Designing a nanobody against a Streptomyces tetratricopeptide repeat protein

The target, a tetratricopeptide repeat protein from Streptomyces: METLRGAHDQLLARKDLRMAARVRVAIGAAHDHLGETDEAVRALREGAAALRDEEATHYEAQALVALADIQERAQGDPQEVRAHLERALEIYEAGGSPRAGELRERLTGGDDVTG

The starting nanobody: QVQLVESGGGLVQAGGSLRLSCAASGFSFSRFFVHWYRQAPGKEREWVAAISSSGNIKHYADSVKGRFTISRDNAKNTVYLQMNSLKPEDTAVYYCNVLDYLRPGGAKNYWGQGTQVTVSA

Predicted starting complex, target first:
Amino acid sequence: METLRGAHDQLLARKDLRMAARVRVAIGAAHDHLGETDEAVRALREGAAALRDEEATHYEAQALVALADIQERAQGDPQEVRAHLERALEIYEAGGSPRAGELRERLTGGDDVTG
Amino acid sequence: QVQLVESGGGLVQAGGSLRLSCAASGFSFSRFFVHWYRQAPGKEREWVAAISSSGNIKHYADSVKGRFTISRDNAKNTVYLQMNSLKPEDTAVYYCNVLDYLRPGGAKNYWGQGTQVTVSA
């Protein structure tokens, strides 16, 4: 954990904002592996926002799916989980990714009438 | 600071049409999905439609599919709901909604004040 935080600070100092955002996502993943759910969610949300600001959309989509997975396991807000997956779907459809199909199925989950 | 303002509601006979607008200030719609919800008297708020940030993805509740069309104009920071073939069951207060899930301190829902749609038999 300390190595990732040090790398993040150095990348910010060098203004490598895209790589700093990717390291922020890695910090979130590390928190998740340690069972530190609130910290994982915070770091992934911040990393996804930074990736979007840098127009690194494929990395943004991956971060949002990871964030949604964590929040579902933690019984987080269903509206927020849906918002993350909707954005990831938008990215994957625009890129022609085969992952779009999996997200469409997950969002429509058979009888999903809430959208 | 953030304000969503719905307009375009009113009284219409069954089979008629209305176009709702939702204009945002202090917030840019262009980064987010925008949703329409409605709430009939004595009922829980229900989801109606959603539109992606670019407008490329549109999704509808089964009860309105084929009759309602969601659209957006990001240059005007506005989202629309075209409602055709209106039924008495569509009577409700209609709300627009955006979830700012990019906030570091936590996601925040923004809601408008609502606009009344009344469909007479």

The site is a mostly helical surface where charged side chains lie among alanines and leucines. The nanobody reaches it mainly through its three binding loops: CDR1 meets target Arg52, Asp53 and Glu86, CDR2 gathers around target Glu90, and CDR3 lies across target Ala49, Gln79, Glu80, Ala83 and His84. Residues are numbered sequentially along each chain, not by an antibody scheme. All structures and binding effects here are computed predictions, not measurements.

Round 1. F33A in CDR1, with L99F and Y101H in CDR3, gives a predicted gain over the start. Ala33 gives up the old ring's packing against target Glu86 and Glu90, while Phe99 extends its reach from target Glu80 to Gln79 and Ala83 as well. His101 stays against target Ala83 and His84, trading tyrosine's hydrogen bond to Arg52 for one to His84. The nanobody shifts, losing some contacts but bringing its Leu102 against target Arg45, Ala48 and Leu64. All three changes carry forward as the current lead.

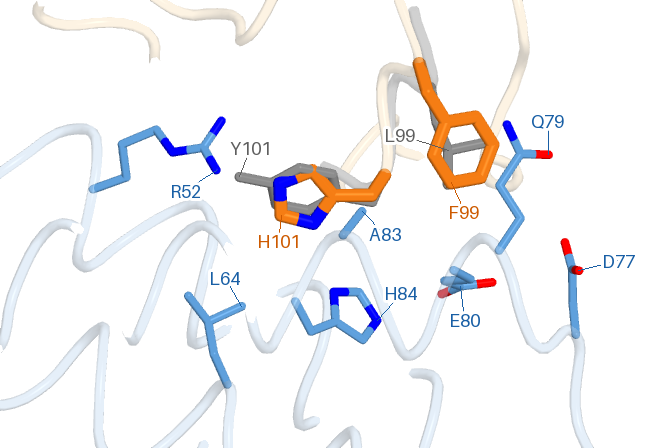
Y101H and L99F beside target Arg52, Gln79, Glu80, Ala83 and His84, with old side chains gray, new ones orange and target residues blue. Throughout, dashed lines are the polar contacts of just the one model drawn; the text counts only contacts that most of the models share.

Round 2. F99N and N109Y, both in CDR3, are predicted to weaken binding sharply. In the current lead, Phe99 covers target Gln79, Glu80 and Ala83, and Asn109 hydrogen-bonds to that same glutamine. The variant cannot be placed reliably, so lost packing and a lost bond are only plausible explanations.

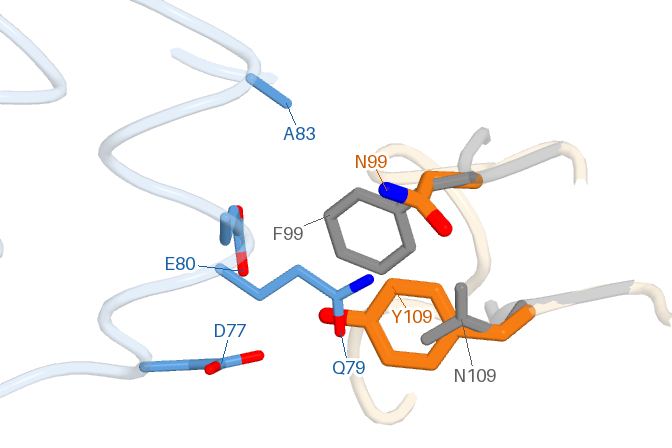
F99N and N109Y, overlaid on the earlier pose, near target Gln79, Glu80 and Ala83.

Round 3. The calculation strongly disfavors H35Y in CDR1 with N109I. Binder His35 has no stable contact to lose, though tyrosine may be too bulky there, and isoleucine cannot reproduce Asn109's side-chain hydrogen bond to target Gln79. No dependable model of the complex emerges to check either idea.

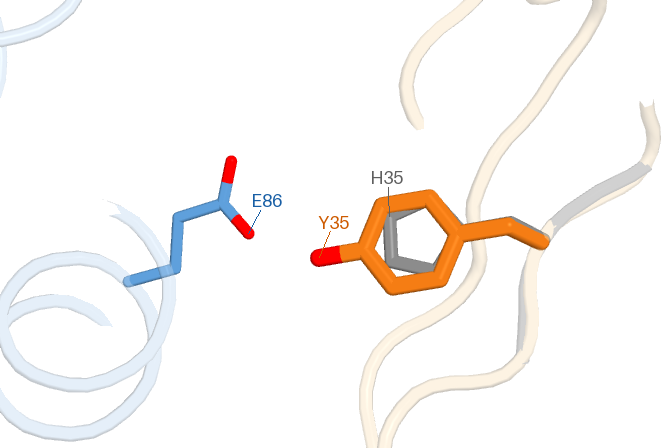
H35Y beside target Glu86.

Round 4. With F99L and A107P in CDR3, the nanobody is predicted to bind better. Leu99 keeps target Gln79 and Glu80 but releases Ala83, while Pro107 adds target Arg45 to alanine's contact with Glu80. Binder Arg31 regains a backbone hydrogen bond to target Arg52, His35 its bond to target Glu86, and Ile57 its packing against target Leu89. Proline may steady the loop, though its effect is not isolated. Both changes join the current lead.

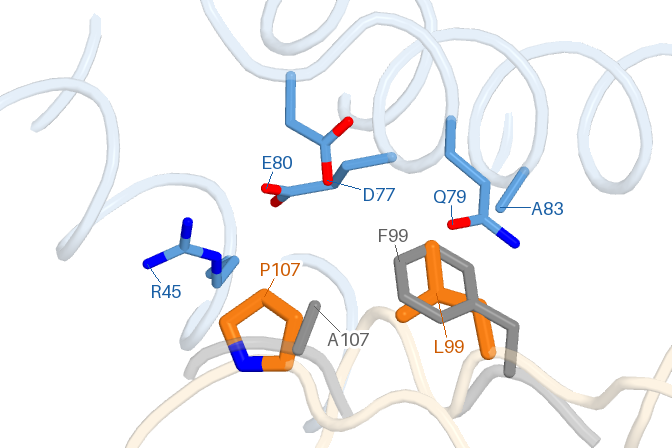
F99L and A107P with target Arg45, Gln79, Glu80 and Ala83.

Round 5. R31H in CDR1 and S52N in CDR2 bring a large predicted loss. Binder Arg31 rests against target Arg52, despite their like charges, and forms a salt bridge with Asp53; the shorter, mostly neutral histidine holds neither. Binder Ser52 hydrogen-bonds to target Glu90, which asparagine only grazes. Either lost polar contact could matter.

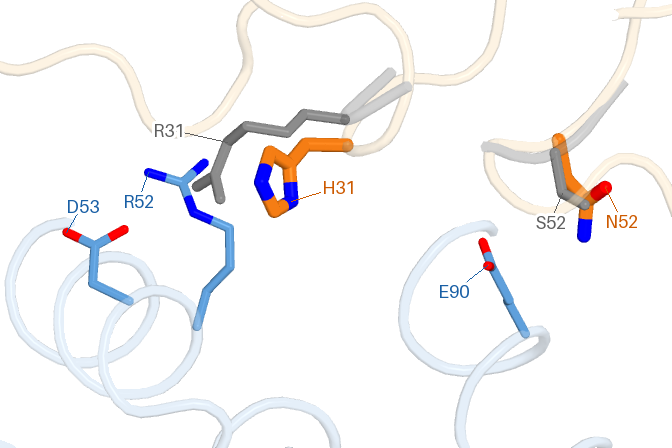
R31H and S52N with target Arg52, Asp53 and Glu90.

Round 6. R31N, paired with I57S in CDR2, is expected to hurt. Asn31 loses arginine's hold on target Arg52 and Asp53. Where Ile57 lies across target Leu89, Glu90 and Glu93, the small serine just brushes Glu93, and the nanobody moves. The cost probably reflects missing charge, missing nonpolar surface or both.

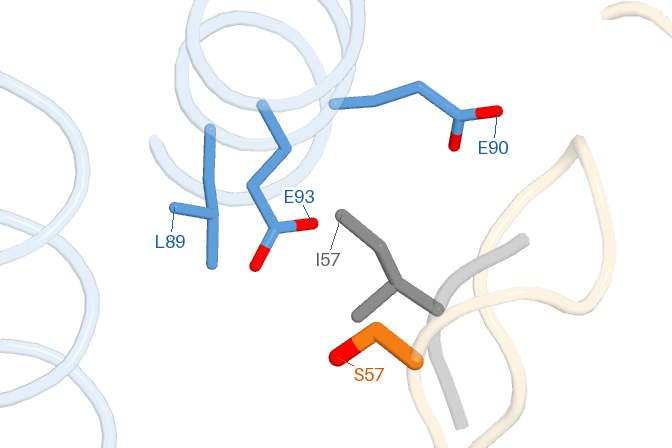
I57S beside target Leu89, Glu90 and Glu93.

Round 7. L99I and P107A leave predicted binding about the same. Ile99 retains target Gln79 but loses Glu80, and Ala107 retains target Glu80 but loses Arg45. Those lost contacts appear dispensable here, a caution against treating proline as essential. The current lead stays, with Leu99 and Pro107.

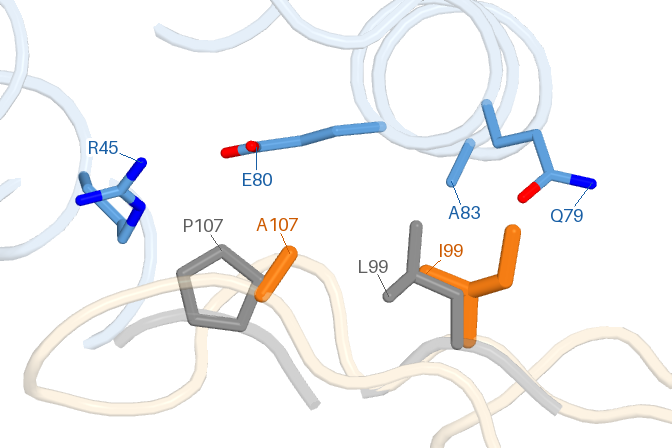
L99I and P107A with target Arg45, Gln79, Glu80 and Ala83.

Round 8. Combining I57L with P107R produces a steep predicted loss. The current lead sets Ile57 against target Leu89, Glu90 and Glu93, and Pro107 against target Arg45 and Glu80. An arginine might repel target Arg45 or crowd the loop, but the variant's placement is too uncertain to tell.

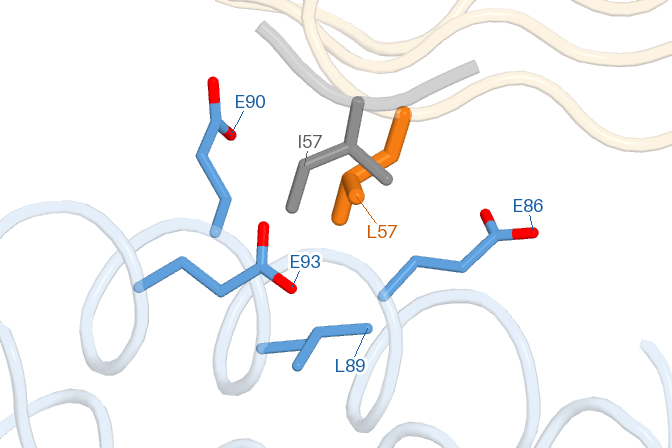
I57L near target Glu86, Leu89, Glu90 and Glu93.

Round 9. I57Y and N109Y are heavily disfavored by the calculation. Tyr57 leaves target Glu90, hydrogen-bonds to Glu93 and reaches Arg104 and Val113. Tyr109 leans on target Gln79 but bonds to Asp77 instead. The nanobody shifts, breaking Arg31's salt bridge to target Asp53 and His35's bond to target Glu86. The larger rings seem to win new contacts at the expense of more useful ones.

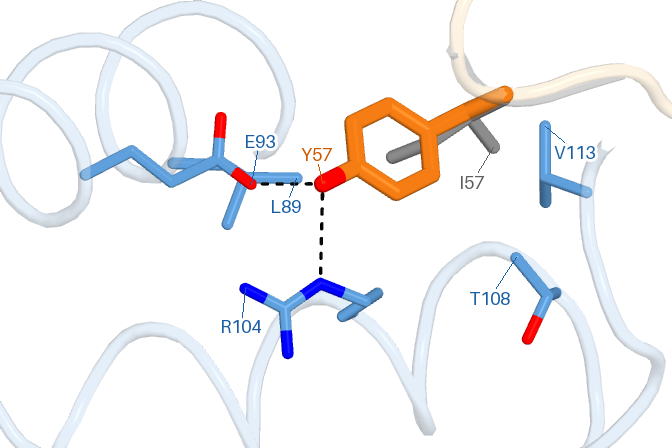
I57Y, with the old binder overlaid on the new pose, near target Leu89, Glu93, Arg104 and Val113.

Round 10. L99S, P107E and N109Y together are predicted to bind far worse. None of these CDR3 positions keeps a stable contact, abandoning their hold on target Arg45, Gln79 and Glu80. The nanobody repositions, and new CDR2 hydrogen bonds to target Glu86 and Arg87 apparently fail to compensate. Serine offers little packing surface, and glutamate may be repelled by target Glu80.

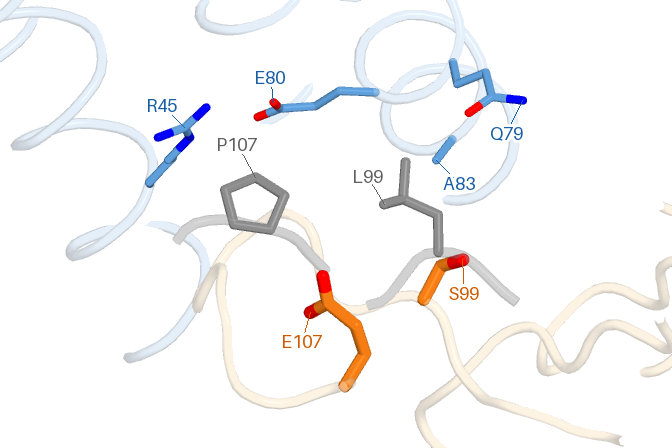
L99S and P107E with target Arg45, Gln79, Glu80 and Ala83.

Round 11. H101Y, L102I and P107A, all in CDR3, are expected to hurt badly. In the current lead, His101 bonds to target His84, and Leu102 nestles among target Arg45, Ala48, Ala49 and Leu64. Isoleucine branches closer to the backbone and may fit that patch poorly. P107A is tolerated in round 7, which points toward the other changes, but there is no trustworthy pose to confirm this.

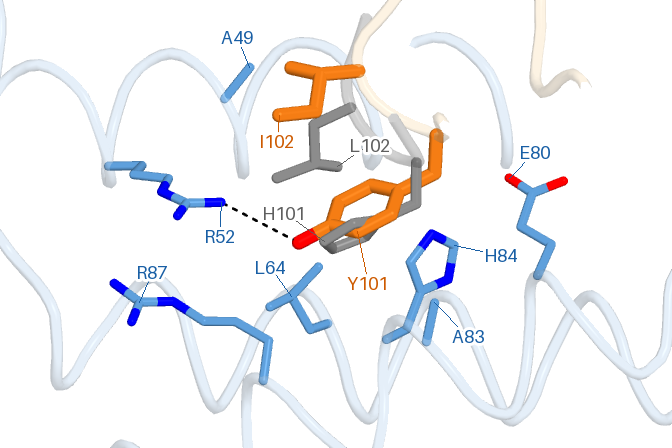
H101Y and L102I with target Ala49, Arg52, Leu64, Ala83 and His84.

Round 12. I57L with L99F is predicted to strengthen binding. Leu57 touches target Leu89, Glu90 and Glu93 just as isoleucine does, while Phe99 adds target Ala83 to Gln79 and Glu80. Binder His35 loses its bond to target Glu86. Better packing is plausible, but the reverse change at 99 is part of round 4's predicted gain, so phenylalanine cannot simply take the credit. Both changes enter the current lead.

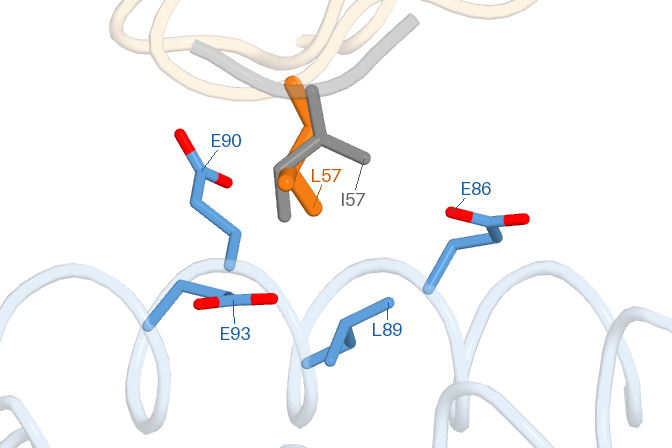
I57L alongside target Glu86, Leu89, Glu90 and Glu93.

Round 13. G55P and L57D in CDR2 give a large predicted loss. Binder Gly55 only skims target Glu90, but proline could distort the loop around it. Aspartate replaces Leu57's nonpolar packing with a negative charge near target Glu90 and Glu93. Both explanations are tentative because the variant has no well-defined placement.

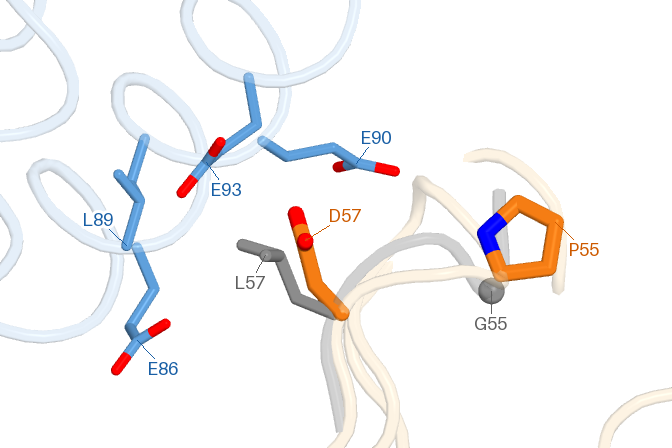
L57D and G55P, overlaid on the earlier pose, near target Leu89, Glu90 and Glu93.

Round 14. R31Y and F99L are predicted to weaken binding greatly. Tyr31 still rests on target Arg52, but lacks the backbone hydrogen bond and the salt bridge to Asp53. Leu99 holds only target Gln79, dropping Glu80 and Ala83. Binder Asn56 also loses its bond to the backbone of target Glu90. Since earlier leads carry Leu99, losing arginine is the likelier cause.

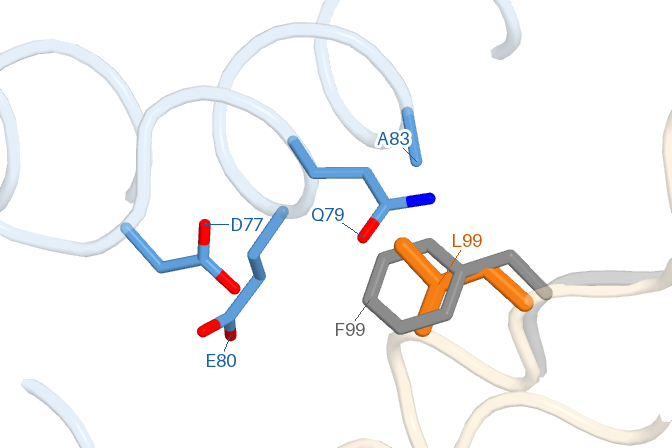
F99L beside target Asp77, Gln79, Glu80 and Ala83.

Round 15. L102E and N109L are strongly disfavored by the calculation. The first puts a charge where leucine meets the nonpolar target Ala48, Ala49 and Leu64, and the second removes the amide that bonds to target Gln79. Each looks like a chemical mismatch, although the model is too uncertain to show the new contacts.

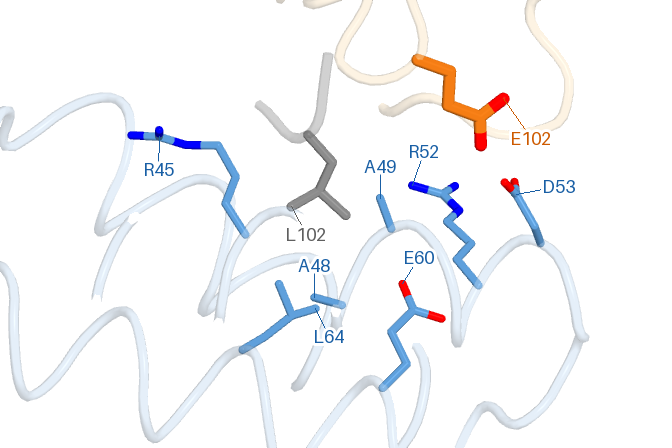
L102E, overlaid on the earlier pose, near target Arg45, Ala48, Ala49 and Leu64.

Round 16. With R31N and H101Y, the nanobody is predicted to bind much worse. Asn31 preserves the packing and backbone bond to target Arg52, but not the salt bridge to Asp53. Tyr101 bonds to target Arg52 instead of His84 and loses touch with Arg87, while binder Leu57 slips off target Glu93. Contact with target Arg52 seems unable to offset these losses.

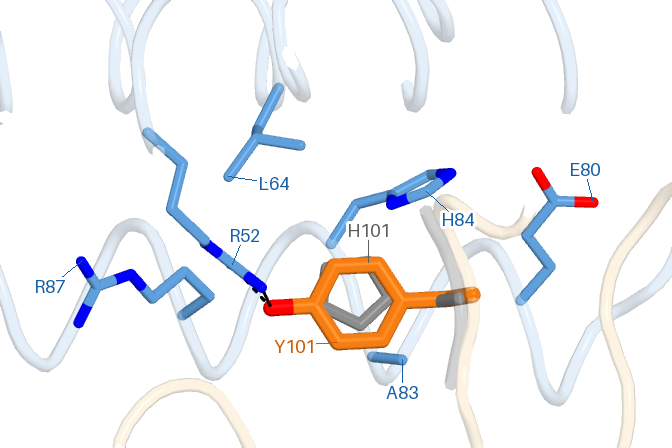
H101Y with target Arg52, Ala83, His84 and Arg87.

Round 17. N56G in CDR2 and F99V yield a predicted loss. Glycine gives up Asn56's hydrogen bond to the backbone of target Glu90 and scarcely reaches target Gly115. The smaller Val99 keeps target Gln79 and Ala83 but not Glu80, and the pose moves. Either trimmed side chain could be responsible, and neither change is kept.

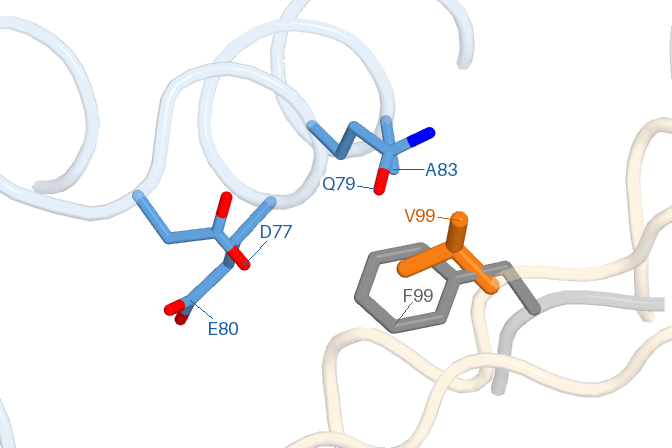
F99V beside target Asp77, Gln79, Glu80 and Ala83.

The best design overall comes from round 12. It carries F33A, I57L, L99F, Y101H and A107P, and is predicted to bind far better than the start, with a confidently modelled interface.

Its sequence: QVQLVESGGGLVQAGGSLRLSCAASGFSFSRFAVHWYRQAPGKEREWVAAISSSGNLKHYADSVKGRFTISRDNAKNTVYLQMNSLKPEDTAVYYCNVFDHLRPGGPKNYWGQGTQVTVSA

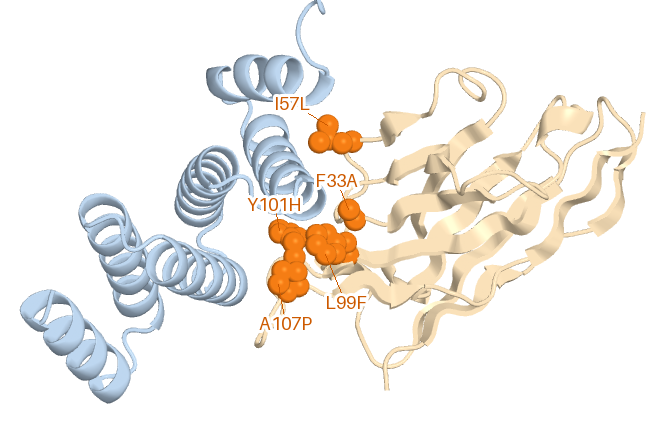
The whole final complex, with the target pale blue, the binder pale orange and side chains that differ from the start as orange spheres.

What does this target want from a binder? Every round combines changes, so preferences at single positions are inferences. On the polar side, the predictions favor arginine at binder position 31, long enough and suitably charged to pair with target Asp53. They favor small polar CDR2 residues around target Glu90, where Ser52 packs and Ser53, Ser54 and Asn56 supply hydrogen bonds. The best design also bonds His59 to target Glu86, His101 to target His84 and Asn109 to target Gln79. Every variant replacing binder Arg31 or Asn109 is predicted to bind worse.

For packing, the predictions favor leucine or isoleucine at 57 against target Leu89, phenylalanine or leucine at 99 over target Gln79 and Glu80, and leucine at 102 by target Ala48, Ala49 and Leu64. Isoleucine also appears tolerated at 99, and 107 suits a compact proline or alanine. They disfavor combinations that put charges at 57, 102 or 107, small polar residues at 57 or 99, or tyrosine at 57 or 109, even when new contacts appear.